A proline in a loop, with helical surfaces nearby, marks the site on a DNA-binding MarR family transcriptional regulator from Actinomycetes that is targeted here by a nanobody. All structures and binding outcomes below are computed predictions, and none comes from an experiment.

Target sequence: MRWFDARERAAWEGFLTVSAKLNRRIEQQLKADAGLSHQQYEVLARLSGAPDGQLRMTDLADAALTSKSGLTYQVAQLEKAGYVTRKSCPSDDRGVVATLTPAGWAKVKATAPGHVRLVRDLFRDGLTEEQFHGLAEGIAALLARLSTE

Starting nanobody: DVQLVESGGGLVQPGGSLRLSCAASGFTDDVFAYGWFRQAPGKEREFIGAINMQFGDIYYAVSEKGRFTISRDNSKNTLYLQMNSLRPEDTAVYYCAALIQFGSFSDPENFDYWGQGTLVTVSS

Folding the sequences together gives this model.
């Protein structure tokens, strides 16, 4: 019974290692430049992607790739920092809406350019078009399989 | 020279459909969001929906969900607004707009660039 051959192991272990190294570099940059964890920045960025800077906590949990309890903790920290507020939805009982404050909007505006530059440098700029195309196709296939099963 | 040019407006009967286009050109900065707005006679500009360019997500005003669809052709830098099941109260001038700076993109006062608009009249 066989796990992977040498090439398959290299790809699998490489995928895990690249993911870990990317996250580590991103955490370092966000901590140094903004005093934020990667997960905290993702929360702020996702909120900034909505027209009024607000999302229901359930929609935000899906976007941030974390558990509801993990998200609640991160939003509480961002609320203490003055970047986010939370309110119950006034028209129904469908839970809590998280909203960027003016300070939260300013934080994203100050942080995003350096973050985007780093992510492009680490993930896109070192790959040829052919290499990136293959990667993008592979990722899309995996995401499709994981999303429908 | 930044330009936004809407087209596709006209007269349509109630229940009909129209597809509006917005051709965007001349932007040297990354656009944060493109939005569709409308202004009926004697009223303020009203948010219809928007594309956030960082994530590619599309948002609609709650009242317009289900009838209107926003899409974008990246190769032509053109945005579309597909409007179905049109009603007389949809009669308005329709605008596209671009927001360069981070900020709320449902508030027309935040948008930096505007098209001249295209008139949609829904009448029997």
């Amino acid at each position: 019974m066989r796990w992977f051959d040498a090439r398959e192991r290299a790809a699998w272990e490489g995928f895990l290692t690249v993911s870990a190294k990317l996250n580590r570099r991103i955490e370092q940059q966000l901590k140094a430049d903004a005093g934020l964890s990667h997960q905290q920045y993702e929360v702020l960025a996702r909120l900034s992607g909505a027209p009024d800077g607000q999302l229901r906590m359930t929609d935000l949990a899906d976007a941030a790739l974390t558990s509801k309890s993990g998200l609640t903790y991160q939003v509480a920290q961002l609320e203490k920092a003055g970047y986010v507020t939370r309110k119950s939805c006034p028209s129904d009982d469908r839970g809590v809406v998280a909203t960027l404050t003016p300070a939260g909007w300013a934080k994203v505006k100050a942080t995003a350019p350096g973050h985007v530059r780093l992510v492009r440098d680490l993930f896109r700029d070192g790959l040829t078009e052919e290499q990136f195309h293959g990667l993008a196709e592979g990722i899309a296939a995996l995401l499709a399989r994981l999303s429908t099963e | 020279d930044v330009q936004l040019v809407e087209s596709g407006g006209g007269l349509v009967q109630p229940g009909g459909s129209l597809r509006l286009s917005c051709a965007a050109s001349g932007f040297t900065d990354d656009v944060f969001a493109y939005g569709w707005f409308r202004q009926a006679p004697g009223k303020e500009r009203e948010f219809i929906g928007a594309i956030n360019m960082q994530f590619g997500d599309i948002y609609y005003a709650v009242s317009e969900k289900g009838r209107f669809t926003i899409s974008r052709d990246n190769s032509k830098n053109t945005l579309y607004l597909q409007m179905n099941s049109l009603r007389p109260e949809d009669t308005a001038v329709y605008y596209c707009a671009a927001l360069i700076q981070f900020g709320s993109f449902s508030d027309p006062e935040n948008f930096d660039y505007w098209g001249q608009g295209t008139l949609v009249t829904v009448s029997s």

Numbering runs sequentially along each chain, not by an antibody scheme. The proline is target Pro51, initially contacted by the binder's Phe47 (framework), Tyr59 (CDR2), and Phe105 and Ser106 (CDR3). Each mutant is made from and compared with the template, meaning the best design so far.

Q: What happens when binder Phe105 changes to Ile?

A: Predicted binding is stronger, and this mutant becomes the template. Phe105 lies against target Gly49, Ala50 and Pro51, with a backbone hydrogen bond to Pro51. Ile keeps only the Ala50 and Pro51 packing. Other contacts shift: binder Phe32 moves from target Trp105 to Gly49, Tyr59 from Gly49 to Leu55, and Ser104's hydrogen bond from the Pro51 backbone to that of Asp52. The smaller side chain may let its neighbours settle better.

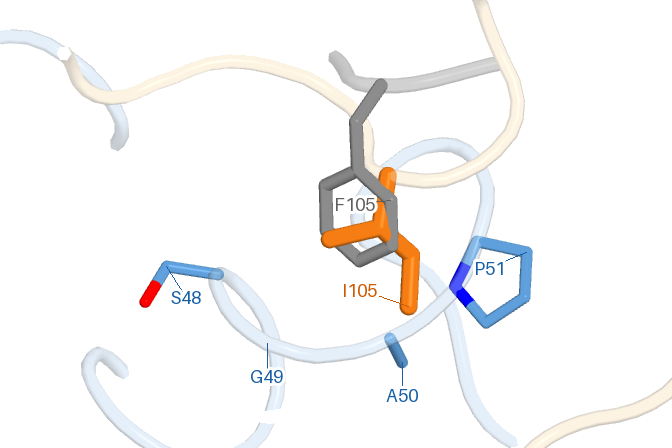
Phe105 to Ile beside target Gly49, Ala50 and Pro51, with the old side chain gray, the new one orange and target residues blue. Dashes in these pictures mark polar contacts in a single prediction; a bond that most other predictions lack is treated as absent in the text.

Q: What about Asn52 to Thr with Phe55 to Ser, both in the binder's CDR2?

A: Computed binding goes down sharply. In the template, Asn52 meets target Gly49, and Phe55 covers the helical Ala45 and Arg46. The mutant cannot be placed reliably on the target. Losing the aromatic surface is a plausible cause, but either substitution could contribute.

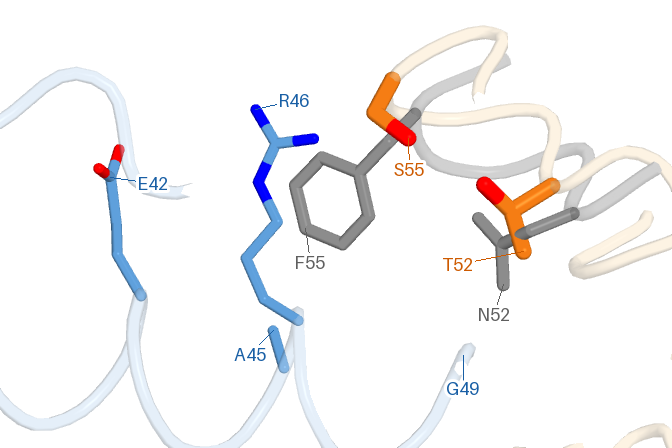
Phe55 to Ser and Asn52 to Thr, with target Ala45, Arg46 and Gly49.

Q: How does the binder fare with Phe32 to Val in CDR1 and Ser104 to Trp in CDR3?

A: It is predicted to bind far more weakly. Phe32 rests on target Ser48 and Gly49, while Ser104 hydrogen-bonds to Asp52. No dependable arrangement emerges for the mutant, so it is only an inference that Val is too short or Trp too bulky.

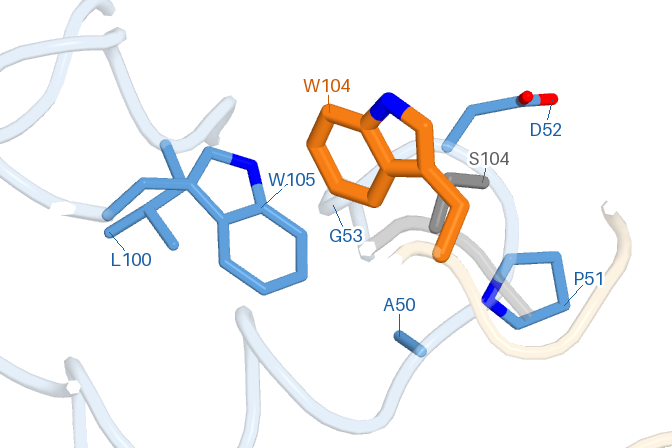
Ser104 to Trp near target Pro51, Asp52 and Trp105.

Q: What is the effect of Gly103 to Arg with Ser104 to Asp in CDR3?

A: The predicted effect is positive, and both substitutions enter the template. Arg103, like Gly, only grazes target Ser48 and Trp105. Asp104 keeps the hydrogen bond to the target's Asp52 backbone and packs against that residue, but loses the side-chain bond and brings two negative charges together. Binder Phe32 also loses target Gly49. These contacts do not explain the gain.

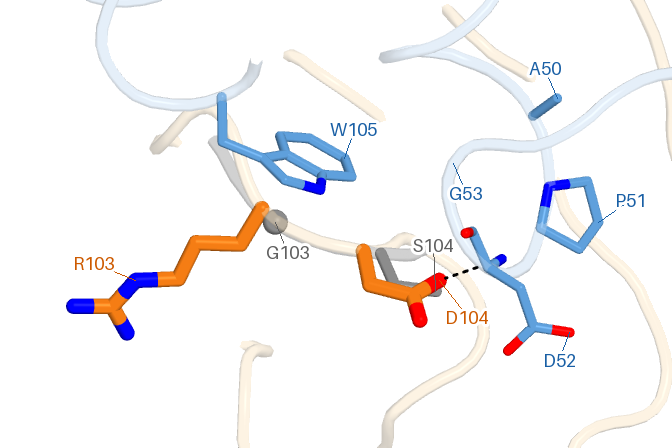
Ser104 to Asp and Gly103 to Arg, with target Pro51, Asp52 and Trp105.

Q: What follows from Tyr59 to Leu in CDR2?

A: Predicted affinity is much lower. Tyr59 spans target Ala50, Pro51 and the strand residue Leu55, whereas Leu reaches only the first two. Hydrophobicity alone seems insufficient without the ring's reach.

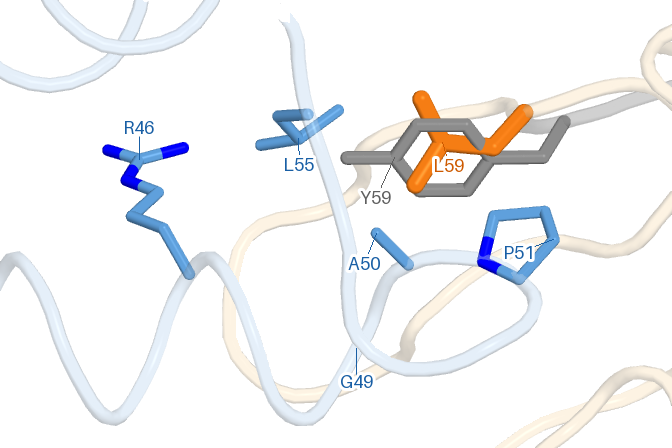
Tyr59 to Leu, with target Ala50, Pro51 and Leu55.

Q: Suppose binder Asn52 changes to Thr and Arg103 to Tyr. What then?

A: Predicted binding is much weaker. Thr52 retains the contact with target Gly49, and Tyr103 exchanges Arg's glancing contacts for a hydrogen bond to target Lys109. Binder Gln54 also gains a hydrogen bond to target Tyr41, and Tyr59 reaches Gly49. Added contacts evidently need not help, and they leave this loss unexplained.

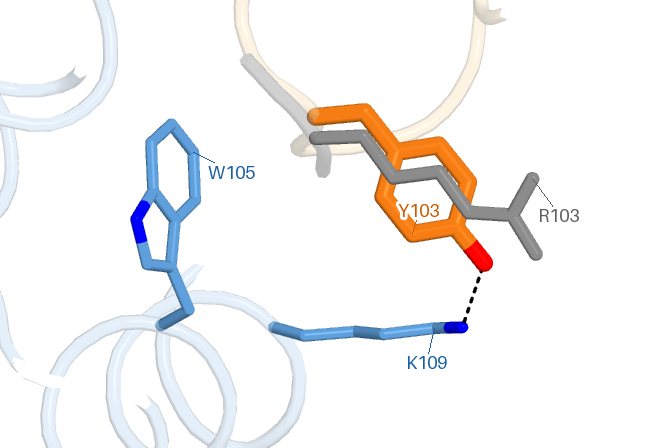
Arg103 to Tyr, with target Trp105 and Lys109.

Q: How does the binder respond to Phe55 to Thr with Asp104 to Glu?

A: Computed binding falls steeply, and the mutant has no trustworthy modelled position. Thr offers less surface than Phe to target Ala45 and Arg46, while the longer Glu might disturb the hydrogen bond to the target's Asp52 backbone. The two effects cannot be separated.

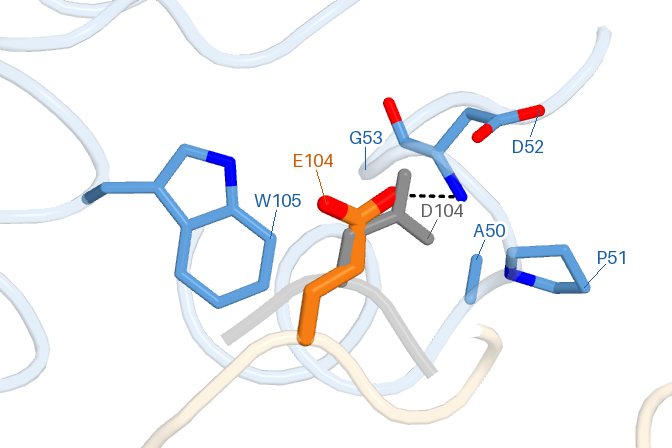
Asp104 to Glu near target Pro51, Asp52 and Trp105.

Q: What does binder Phe55 to Ile do alone?

A: The predicted effect is strongly negative. Ile still touches target Arg46 but loses Ala45, and a new contact between binder Tyr59 and target Gly49 does not compensate. A broad, flat ring probably covers this helix better than a short, branched chain.

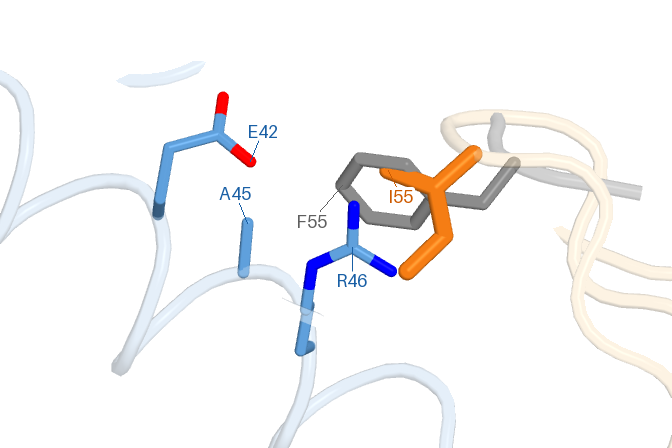
Phe55 to Ile, with target Glu42, Ala45 and Arg46.

Q: And binder Arg103 to Tyr alone?

A: This mutant is predicted to bind more weakly. Where Arg merely brushes target Ser48 and Trp105, Tyr leans on Lys109 and hydrogen-bonds to it, so the contacts offer no clear reason. The loss is smaller than when Asn52 to Thr accompanies it, suggesting that Thr52 carries its own cost.

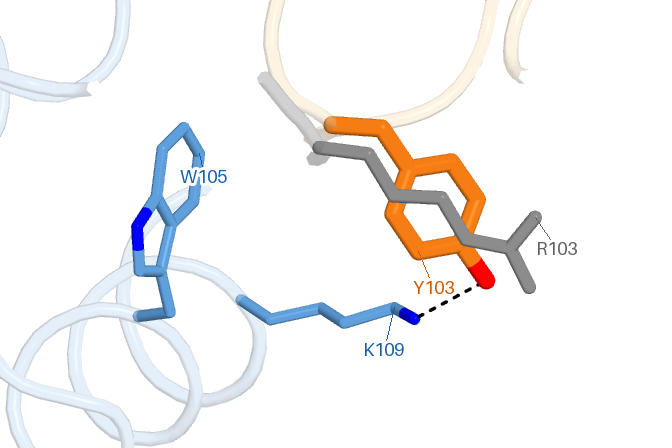
Arg103 to Tyr beside target Trp105 and Lys109.

Q: What comes of pairing Phe55 to Met with Asp104 to Asn in the binder?

A: Predicted affinity is lower. Asn104 removes the like-charge pairing with target Asp52 and adds a side-chain hydrogen bond, while binder Tyr59 gains target Gly49. Met55, however, keeps target Arg46 and loses Ala45, just as Ile does. That lost coverage may outweigh any benefit from Asn, though neither substitution is tested alone.

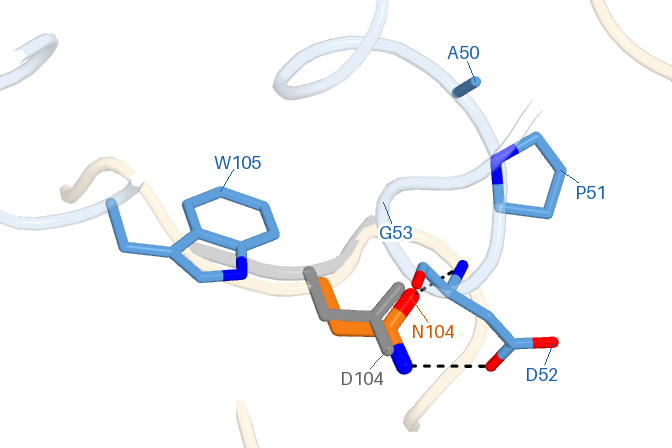
Asp104 to Asn, with target Pro51, Asp52 and Trp105.

Q: What happens with Phe102 to Ile in CDR3?

A: The mutant is predicted to bind more tightly and becomes the template. Phe102 sits against target Val108, Lys109 and Ala112. Ile keeps the first two and trades Ala112 for Trp105, while binder Phe32 regains target Gly49. The large tryptophan ring may be a better hydrophobic partner than alanine's methyl group.

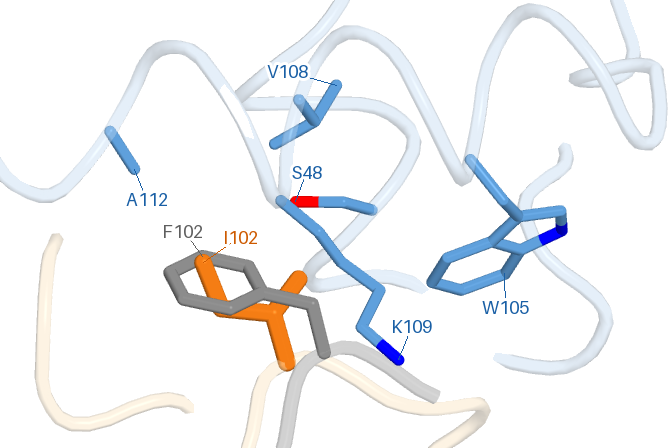
Phe102 to Ile, with target Trp105, Val108, Lys109 and Ala112.

Q: How do Phe32 to Pro and Tyr59 to Trp together affect the binder?

A: Computed binding goes down a long way. Pro32 gives up Phe's hold on target Ser48 and Gly49. Trp59 retains target Ala50, Pro51 and Leu55, and hydrogen-bonds to the Gly49 backbone instead of packing there. Binder Asn52 loses Gly49, and Ser106 loses its bond to the target's Asp52 backbone. Either the missing ring or the enlarged one could be unsettling the fit.

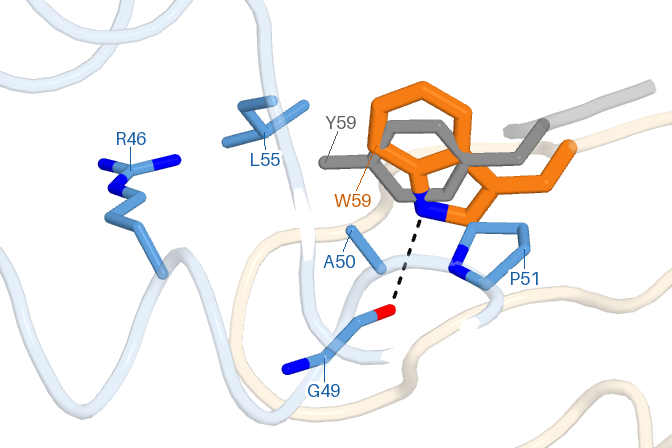
Tyr59 to Trp, with target Gly49, Ala50, Pro51 and Leu55.

Q: What about Asp57 to Ser in CDR2 with Gln101 to Glu in CDR3?

A: Predicted binding is about the same, and the template stays. Ser57 gives up Asp's salt bridge to target Arg46. Glu101 forms one with target Lys109, where Gln has no lasting contact. The bridges may offset each other, or neither may matter much.

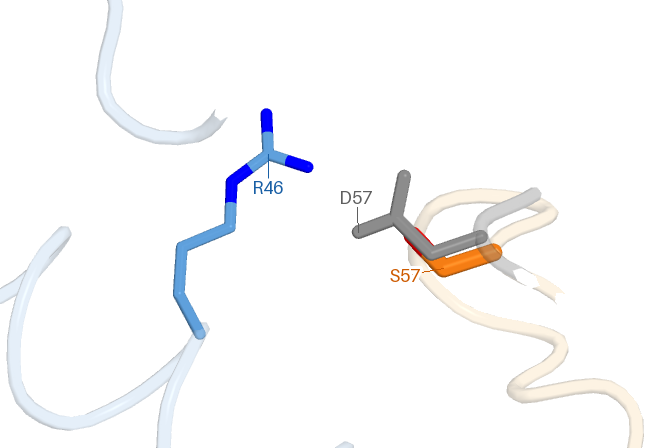
Asp57 to Ser beside target Arg46.

Q: What results from Arg103 to Lys with Ser106 to Ala in CDR3?

A: Predicted affinity is essentially unchanged, so neither substitution is kept. Lys103 skims target Ser48 and Trp105 as Arg does, plus Lys109. Ala106 stays against target Pro51 but cannot make Ser's hydrogen bonds to Asp52, which suggests those bonds contribute little.

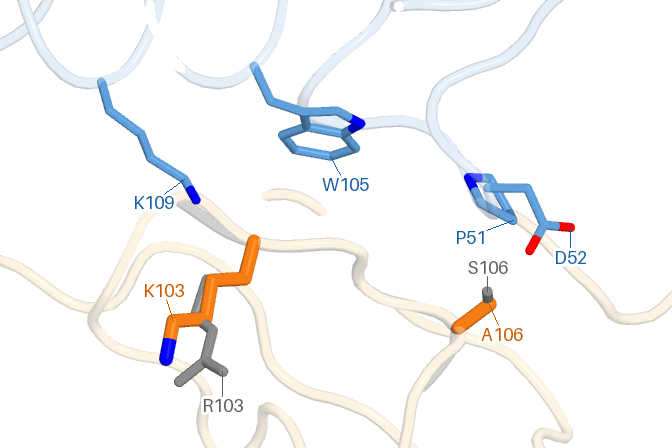
Ser106 to Ala and Arg103 to Lys, with target Pro51, Asp52, Trp105 and Lys109.

Q: What does binder Arg103 to Ser do?

A: Computed binding holds roughly level, and the template keeps Arg. Both side chains make only faint contact with target Ser48 and Trp105, so a positive charge appears unnecessary here.

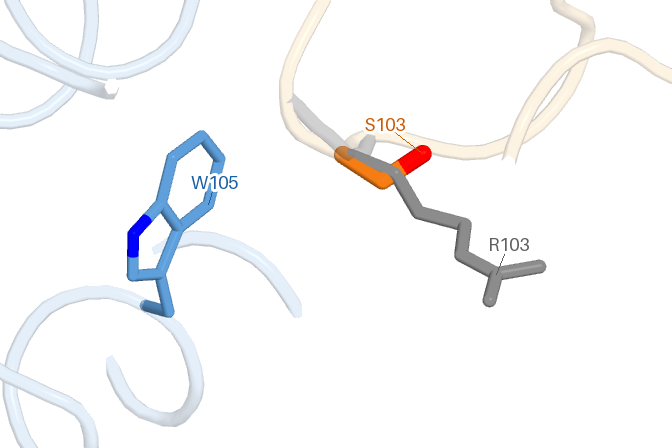
Arg103 to Ser beside target Trp105.

The best design overall combines Phe102 to Ile, Gly103 to Arg, Ser104 to Asp and Phe105 to Ile, all in CDR3. It is predicted to bind far more tightly than the start, and its interface is modelled with confidence.

Final sequence: DVQLVESGGGLVQPGGSLRLSCAASGFTDDVFAYGWFRQAPGKEREFIGAINMQFGDIYYAVSEKGRFTISRDNSKNTLYLQMNSLRPEDTAVYYCAALIQIRDISDPENFDYWGQGTLVTVSS

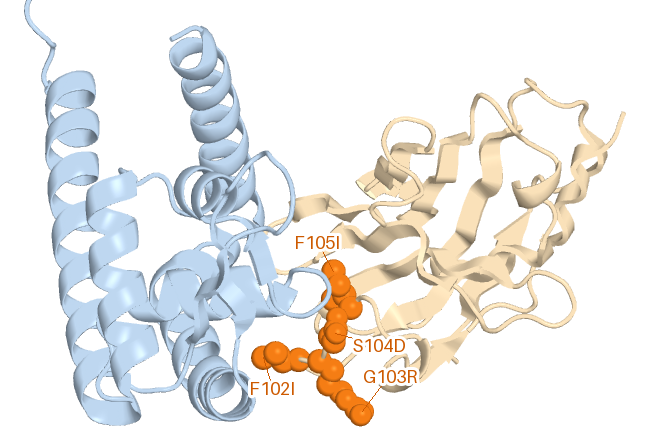
The whole final complex, with the target pale blue, the binder pale orange and side chains that differ from the start as orange spheres.

The predictions favor a binder that surrounds the target's Pro51 loop with Phe47, Tyr59, Ile105 and a small residue at 106. On the helices, they favor an aromatic Phe55 across target Ala45 and Arg46, and Ile102 against target Trp105, Val108 and Lys109. Shape matters locally: Ile outperforms Phe at binder positions 102 and 105, whereas rings outperform the aliphatic replacements at 55 and 59.

Binder Phe32 and Asn52 near target Gly49 look worth keeping, as does a short hydrogen-bonding residue at 104 facing target Asp52, although that evidence comes from paired substitutions. Binder position 103 accepts Arg, Lys or Ser. The clearest things to avoid, on these predictions, are removing the ring at 55 or 59 and placing Tyr at 103.